# Antibody variants against a histidine kinase domain protein

Target, a signal transduction histidine kinase dimerisation/phosphoacceptor domain-containing protein from Silvanigrellales: MADQQTPEVIVNMVSLHLRELIHDVNNALFVAKGFLEELNEDTQGKRYMDPSFDHENFSDMVATINRNVEKIDQNLIKLRKFAKEDIFDKTGVPRPT

Starting antibody Fv: VH: QVQLQESGPGLVKPSETLSLTCTVSGFSVSRYMLHWVRQAPGKGLEWLGVITRRGFTFYNTPFTSRLTISVDTSKNQFSLKLSSVTAADTAVYYCARRRGTYFDHWGQGTLVTVSS VL: EIVLTQSPDFQSVTPKEKVTITCRASQSVSNKLHWYQQKPDQSPKLLIKHASTLLSGIPSRFSGSGSGTDFTLTINSLEAEDAATYYCQQFDDVPITFGQGTKLEIK

Predicted starting complex, target first:
Amino acid sequence: MADQQTPEVIVNMVSLHLRELIHDVNNALFVAKGFLEELNEDTQGKRYMDPSFDHENFSDMVATINRNVEKIDQNLIKLRKFAKEDIFDKTGVPRPT
Amino acid sequence: QVQLQESGPGLVKPSETLSLTCTVSGFSVSRYMLHWVRQAPGKGLEWLGVITRRGFTFYNTPFTSRLTISVDTSKNQFSLKLSSVTAADTAVYYCARRRGTYFDHWGQGTLVTVSS
Amino acid sequence: EIVLTQSPDFQSVTPKEKVTITCRASQSVSNKLHWYQQKPDQSPKLLIKHASTLLSGIPSRFSGSGSGTDFTLTINSLEAEDAATYYCQQFDDVPITFGQGTKLEIK
């Protein structure tokens, strides 16, 4: 018979998957925070009144923030699905007491 | 008017730490996001990382364990340290100012050679 | 990571000819693609932002077009001083990435 995965291997696979999700959330959060800082600086001192101010780029930065917030939301959806997964029934690992 | 200038040792021994400073004028380091980019001789541009105005850092994946970017607002400077260097780290190092999603100003670059 | 692939890698060009350089992104970057010129022993210089917006002081013979995944830099009548390496760059997502570069030389 082919070997089944041990509880240790399953825990390591779960840990790796969680780290990947956390990494993706942190990346999206970093981008969103960075662009929000840029928007905040662009509005201070009325820089938007400067003839050289790039209003299209300002709008693009807002869109980038929204995209990365959406990435965070999508990763939280994946995490919620993962947290609801009954790995005990699927893997045969004994439920904790 | 807006100027960025890289400085640091041009020669670094293998396994040591490469340390560079970018001195800026014409703007405050506290008002812009500042990046490091490098270019190996005869090769393309490689993004290294960024520090935000609030001190948040993000490093490109190959450099996560070796790279440190920091800022000194009182000196209007930001810095790069790259530990455990090898010959593959020989490159021209640029500091660059980001506006939105593009780099509007670059320093002139400084060549760092990693050699015994 | 978003990969930018430029074409061609190298081109030898006669003055006054039209030159077209392409940049293809592995996924959409909307208009967050920018073009730089780098002459020998110089730092990169921003030419075009947001795919098609020409920077002040850049000759009108330079133009850019495209959105999403396919972008083009055009030099309508090449001048001798346009001999340089050209890079596209995106920041729709982290990490920031550059194309591998297109080197133009004068015949």

The site was largely helical. A hydrophobic patch (Phe30, Val31, Phe35) was accompanied by acidic residues (Glu37, Glu38, Glu41, Asp54, Asp60) and a basic pair (Arg67, Lys71). Binder residues carry the prefix H: (heavy) or L: (light), and target residues have none. Numbering is sequential along each chain.

All structures and binding outcomes here are computational predictions, and none came from an assay. Each step added mutations to the best design so far, the baseline, and was compared with it.

## The light-chain loops and CDR-H3

Step 1 changed L:Ser30 to Tyr and L:Asp93 to Ser, and the predicted change in binding was an increase. In CDR-L1, the tyrosine lay against Arg67, which the serine had only grazed. In CDR-L3, L:Ser93 gave up the aspartate's salt bridge to Lys71. Elsewhere, H:Arg98 gained a salt bridge to Glu38, while Asp60 gained one to L:Lys32 and a hydrogen bond to L:His50. These gains may have outweighed the loss, though neither mutation could be credited alone. Both entered the baseline.

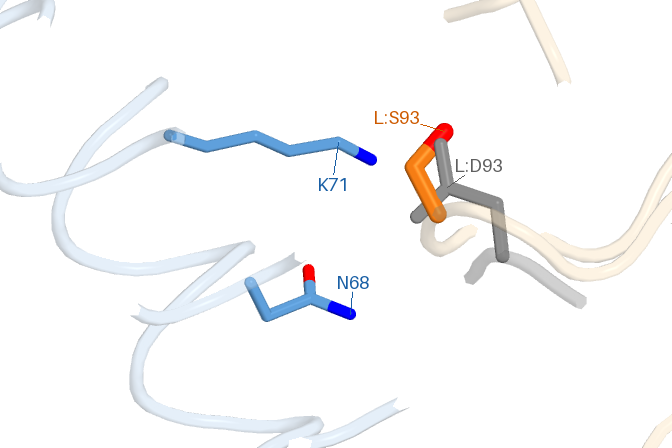
L:Asp93 to Ser near Asn68 and Lys71, with the old side chain gray, the new one orange and target residues blue. Each close-up shows one of several predicted models, with close polar atoms joined by dashes; the description keeps to bonds found in a majority of the models.

Step 2 changed H:Arg99 to Tyr and L:Tyr30 to Asp. The modelled affinity seemed about the same as the baseline's. In CDR-H3, where the arginine had just reached Asn57, the tyrosine contacted Arg47 and Asp54 and made backbone-mediated hydrogen bonds with Asp54 and Asn57. L:Asp30 added a salt bridge to Arg67. Losses may have offset this, including H:Arg98 against Phe35 and the bridge from L:Lys32 to Asp60. Neither mutation was kept.

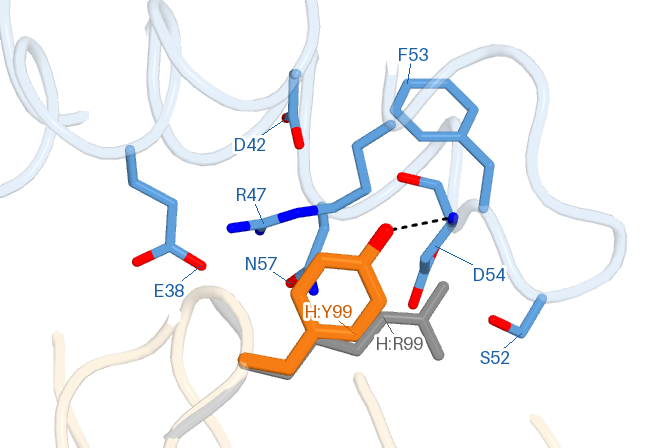
H:Arg99 to Tyr near Arg47, Asp54 and Asn57, with the old binder laid onto the new pose.

Step 3, H:Arg98 to Ile with L:Ser93 to Asp, took predicted binding far below the baseline. H:Arg98 had rested on Phe35 and paired with Glu38, and L:Ser93 had brushed Lys71. The variant could not be placed reliably on the target and was dropped. Because the starting design had accommodated L:Asp93, the likelier cause was the isoleucine, which lacks arginine's reach and charge.

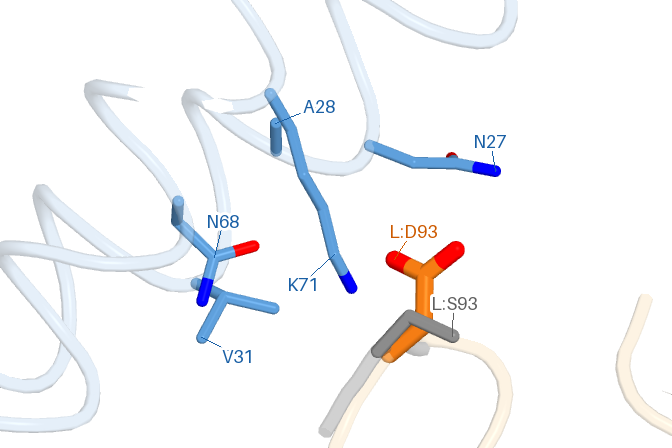
L:Ser93 to Asp near Asn27, Val31, Asn68 and Lys71.

## The heavy-chain loops and their light-chain neighbours

Step 4 changed H:Thr57 to Met and L:Lys49 to Asn. The computed effect on binding was a large decrease. Neither the CDR-H2 threonine nor the framework lysine had held a steady target contact in the baseline, and the variant had no dependable pose, so contacts did not explain the result. The baseline stood.

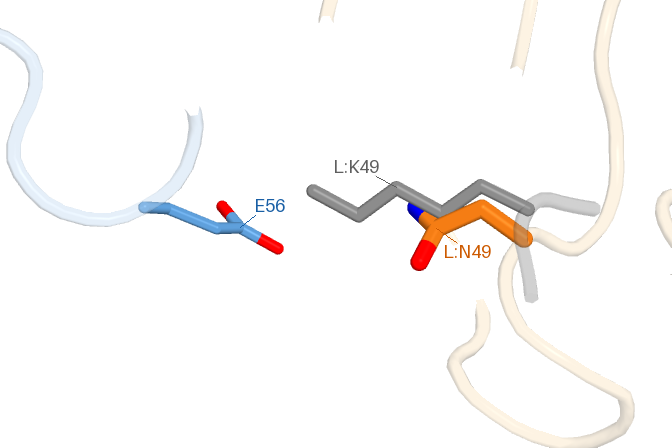
L:Lys49 to Asn near Glu56.

Step 5 changed H:Met33 to His and H:Arg54 to Lys. Predicted affinity appeared far lower than the baseline's. H:Met33 in CDR-H1 had lightly touched Glu38, while H:Arg54 in CDR-H2 had lain against Glu37 in a salt bridge. No trustworthy complex emerged, and the pair was discarded. Lysine keeps the charge but lacks arginine's broad hydrogen-bonding group, and a rigid histidine may have fitted poorly in place of flexible methionine.

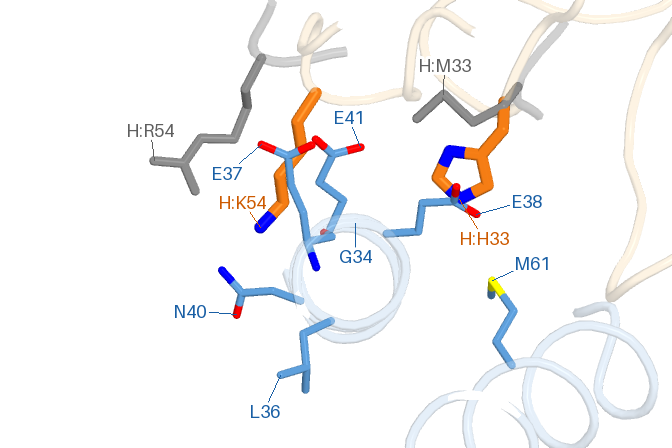
H:Arg54 to Lys and H:Met33 to His near Gly34, Glu37 and Glu38, with the variant laid onto the earlier pose.

With H:Arg54 to Tyr and H:Gly100 to Asn in step 6, predicted binding was sharply down. Tyrosine removed the charge that had paired with Glu37. Asparagine added a side chain where the CDR-H3 glycine had skimmed Phe35, Asn57 and Met61, possibly crowding them. The variant's placement was uncertain, and it was not retained.

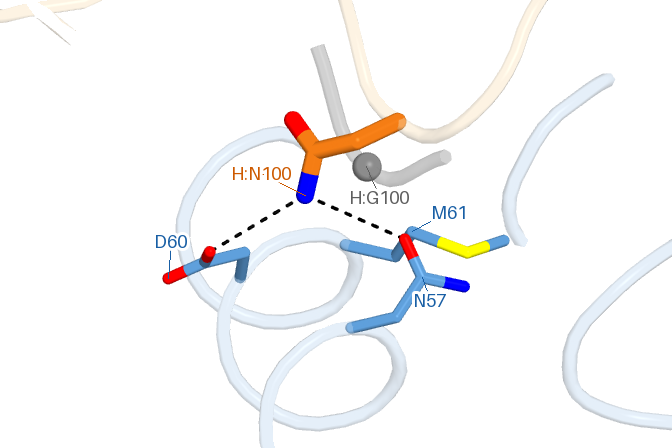
H:Gly100 to Asn near Asn57, Asp60 and Met61.

Step 7 changed H:Arg31 to Gly and H:Gly100 to Arg, giving a large decrease in computed binding. The old contacts had been marginal: H:Arg31 with Arg47, and H:Gly100 with Phe35, Asn57 and Met61. New ones could not be assigned with confidence. Limited room at H:Gly100 would fit this step and the previous one, although neither isolated it. The baseline was unchanged.

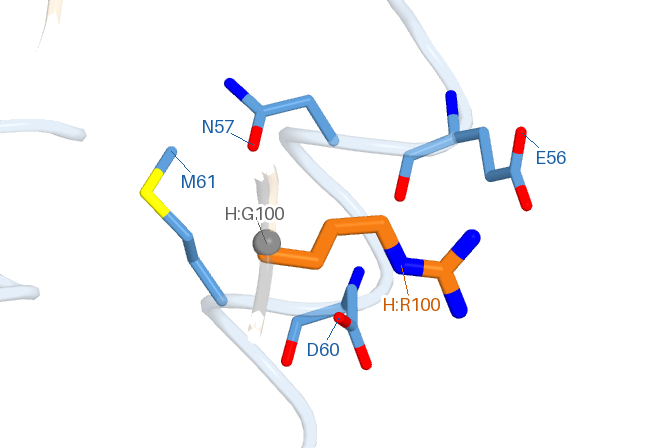
H:Gly100 to Arg near Glu56, Asn57, Asp60 and Met61, with the variant laid onto the earlier pose.

Step 8 changed H:Tyr32 to Ser and H:Phe58 to Leu. Modelled affinity seemed lower than the baseline's. Neither H:Tyr32 nor its replacement steadily touched the target, and the CDR-H2 leucine still met Phe30, as the phenylalanine had. However, H:Arg98 lost its bridge to Glu38, and L:Asp92 its backbone hydrogen bond to Lys71. One or both aromatic rings may have supported the interface indirectly, and both stayed in the baseline.

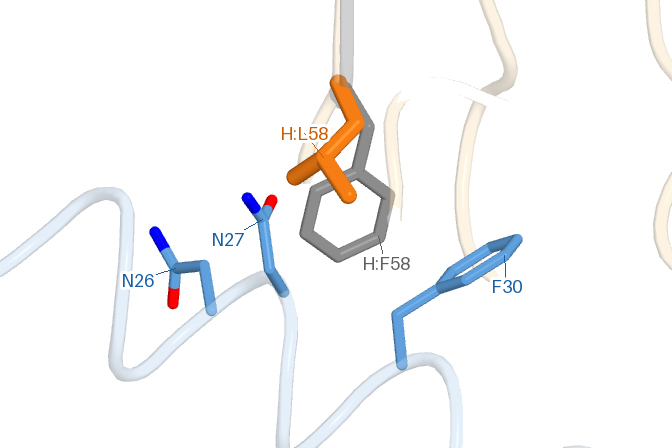
H:Phe58 to Leu near Asn26, Asn27 and Phe30, with the old binder laid onto the new pose.

Step 9, H:Arg31 to Gln with H:Arg99 to Thr, left predicted binding far below the baseline. The arginines had made only glancing contact with Arg47 and Asn57, respectively, and the variant lacked a reliable pose, so contacts explained little. Losing positive charge near a largely acidic surface may have mattered. The mutations were set aside.

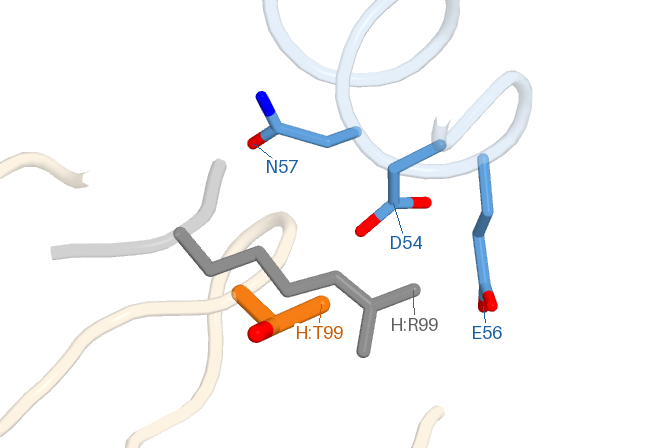
H:Arg99 to Thr near Asp54, Glu56 and Asn57.

## CDR-L3 and the heavy-chain loops

For H:Gly100 to Ala and L:Ser93 to Arg in step 10, the predicted change in binding was a decrease. Alanine replaced glycine's faint contacts with a backbone hydrogen bond to Asn57 and packing against Asp60. L:Arg93 brought a positive charge near Lys71, where serine had been neutral, and L:Phe91 lost contact with Val31. Charge repulsion was a plausible cause, though the added methyl group could also have contributed. Neither mutation was carried forward.

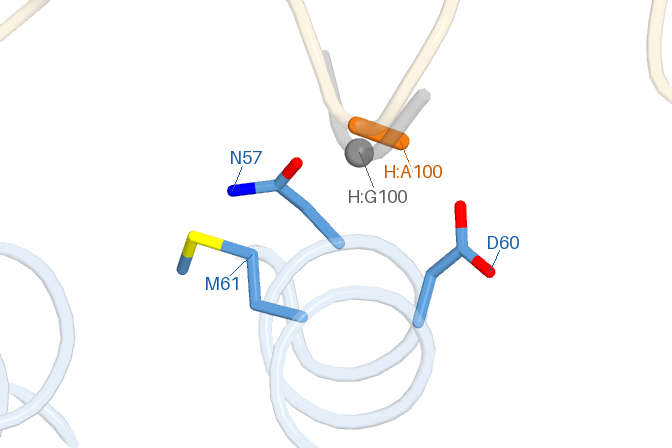
H:Gly100 to Ala near Asn57, Asp60 and Met61.

Step 11 changed H:Arg54 to Lys and L:Ser93 to Asp. Computed affinity appeared lower than the baseline's. The lysine did not keep the Glu37 salt bridge or any steady contact, and the aspartate grazed Val31 instead of Lys71. The binder shifted: L:Lys32 traded its Asp60 bridge for contact with Phe35, and H:Arg98 left both Phe35 and Glu38. Together with step 5, this suggested that charge alone might not replace H:Arg54. The baseline remained.

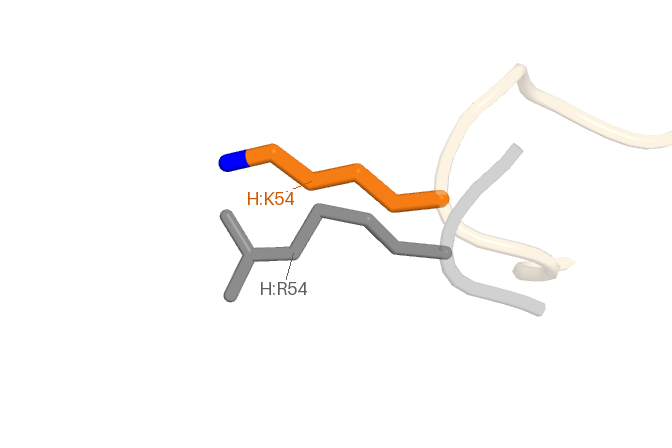
H:Arg54 to Lys, with the old binder laid onto the new pose and no target residue close enough to draw.

With H:Arg99 to Tyr and L:Asp92 to Leu in step 12, predicted binding fell steeply. H:Arg99 had scarcely reached Asn57, whereas L:Asp92 had formed salt bridges with Arg67 and Lys71. The variant gave no credible pose and was dropped. Since H:Tyr99 had been tolerated in step 2, the more probable cause was a hydrophobic leucine replacing the acid that faced this basic pair.

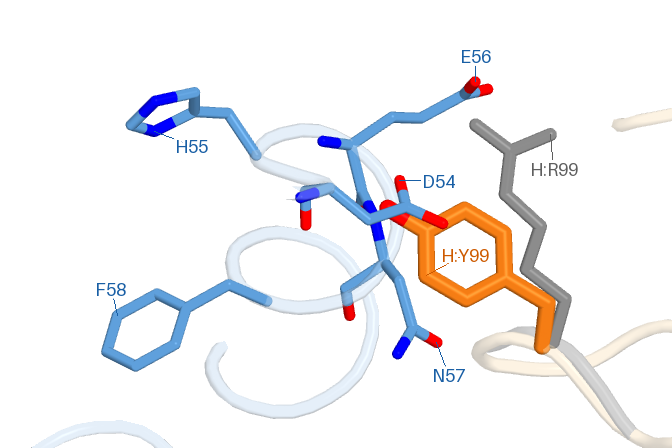
H:Arg99 to Tyr near Asp54, Glu56 and Asn57, with the variant laid onto the earlier pose.

Step 13 changed H:Arg99 to Gly and L:Phe91 to Trp, and the modelled effect on binding was a decrease. Glycine brushed Asn57 much as arginine had. Tryptophan kept the phenylalanine's contact with Phe35 but not with Val31. The larger ring may have matched the hydrophobic patch less well, or glycine may have loosened CDR-H3. Neither was adopted.

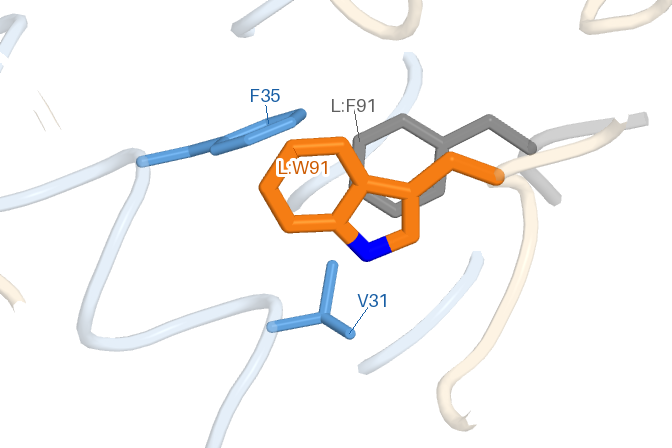
L:Phe91 to Trp near Val31 and Phe35.

## Loops around Arg67 and Phe30

Step 14 changed H:Ser30 to His and L:Tyr30 back to Ser. Predicted affinity seemed higher than the baseline's. The CDR-H1 histidine, like the serine before it, had no steady target contact. L:Ser30 maintained the packing against Arg67, and nearby L:Ser28 gained a backbone hydrogen bond to that residue. The tyrosine thus appeared dispensable, although the gain could not be assigned to either mutation. This variant became the baseline.

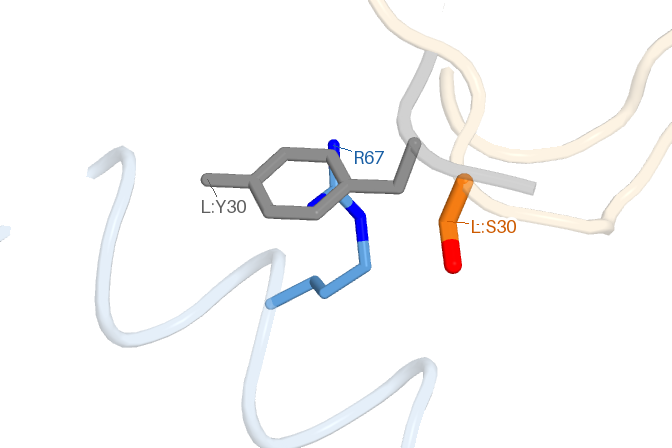
L:Tyr30 to Ser near Arg67.

Step 15, H:Phe56 to Thr with L:Lys32 to Tyr, moved predicted binding up from the new baseline. In CDR-H2, threonine kept a light touch on Glu37 but lost the one on Phe30. L:Lys32 had bridged to Asp60 and contacted Thr64, whereas the tyrosine lay against Arg67 and hydrogen-bonded to the Ala63 backbone. H:Arg31 gained a salt bridge to Asp50 and H:Tyr32 engaged Asp54, while some CDR-H2 packing against Phe30 and Asn27 disappeared. The benefit may have come from the tyrosine's ring and hydroxyl or from this wider rearrangement. Both mutations were kept.

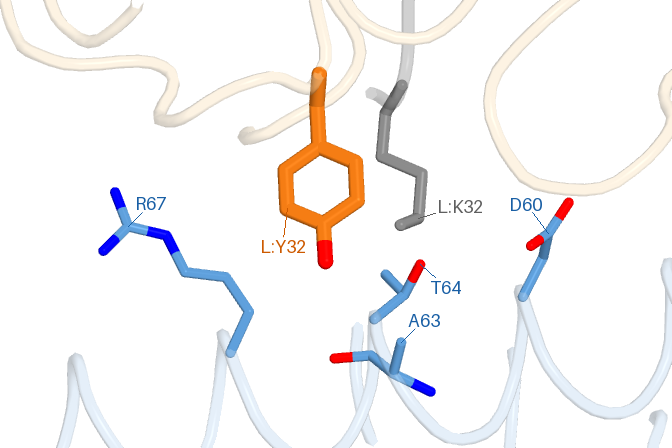
L:Lys32 to Tyr near Asp60, Ala63, Thr64 and Arg67.

Step 16 changed H:Arg99 to Gly and L:Val94 to Thr. The computed change in binding was a large decrease. In this baseline, H:Arg99 bridged to Asp54 and Glu56 and rested on Asn57, while L:Val94 sat against Phe30 and Val31. Glycine removed the charge and threonine put a hydroxyl at a hydrophobic contact, so either could have been responsible. The variant could not be confidently positioned and was discarded.

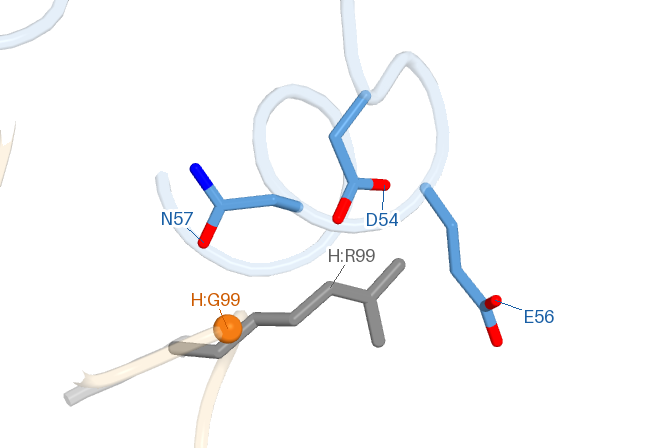
H:Arg99 to Gly near Asp54, Glu56 and Asn57.

## The interface as a whole

The best design came from step 15 and differed from the start by H:Ser30 to His, H:Phe56 to Thr, L:Lys32 to Tyr and L:Asp93 to Ser. Its predicted binding was far better than the start's, and its interface was modelled with moderate confidence.

Its sequence: VH: QVQLQESGPGLVKPSETLSLTCTVSGFSVHRYMLHWVRQAPGKGLEWLGVITRRGTTFYNTPFTSRLTISVDTSKNQFSLKLSSVTAADTAVYYCARRRGTYFDHWGQGTLVTVSS VL: EIVLTQSPDFQSVTPKEKVTITCRASQSVSNYLHWYQQKPDQSPKLLIKHASTLLSGIPSRFSGSGSGTDFTLTINSLEAEDAATYYCQQFDSVPITFGQGTKLEIK

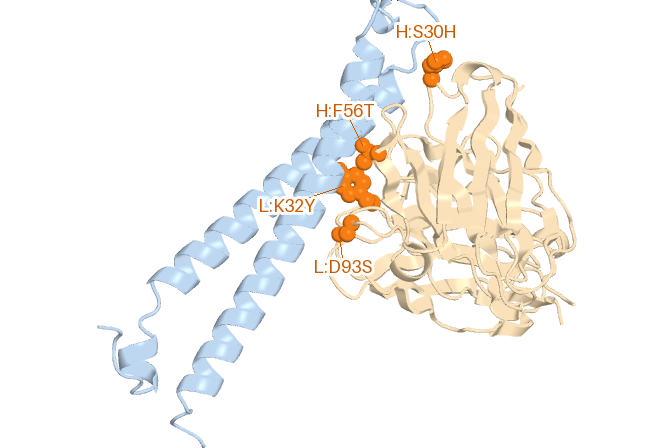
The whole final complex, with the target pale blue, the binder pale orange and side chains that differ from the start as orange spheres.

The predictions favored a binder matched to each part of the site, although paired mutations left individual preferences as inferences. On the acidic surface they favored arginines: H:Arg54 at Glu37, H:Arg98 at Glu38, H:Arg53 at Glu41, H:Arg31 at Asp50, and H:Arg99 at Asp54 and Glu56. On the hydrophobic patch they favored nonpolar H:Phe58, L:Phe91 and L:Val94. At Arg67 and Lys71 they favored acidic L:Asp92, supported by neutral L:Ser93 and aromatic L:Tyr32.

The predictions argued against replacing H:Arg54, even with lysine, removing the charge of H:Arg98 or L:Asp92, enlarging H:Gly100 or L:Phe91, making L:Val94 polar, or placing a positive charge beside Lys71. They also favored caution with seemingly idle residues, since H:Tyr32 and L:Lys49 lacked steady contacts when mutated but engaged Asp54 and Glu56, respectively, in the best design.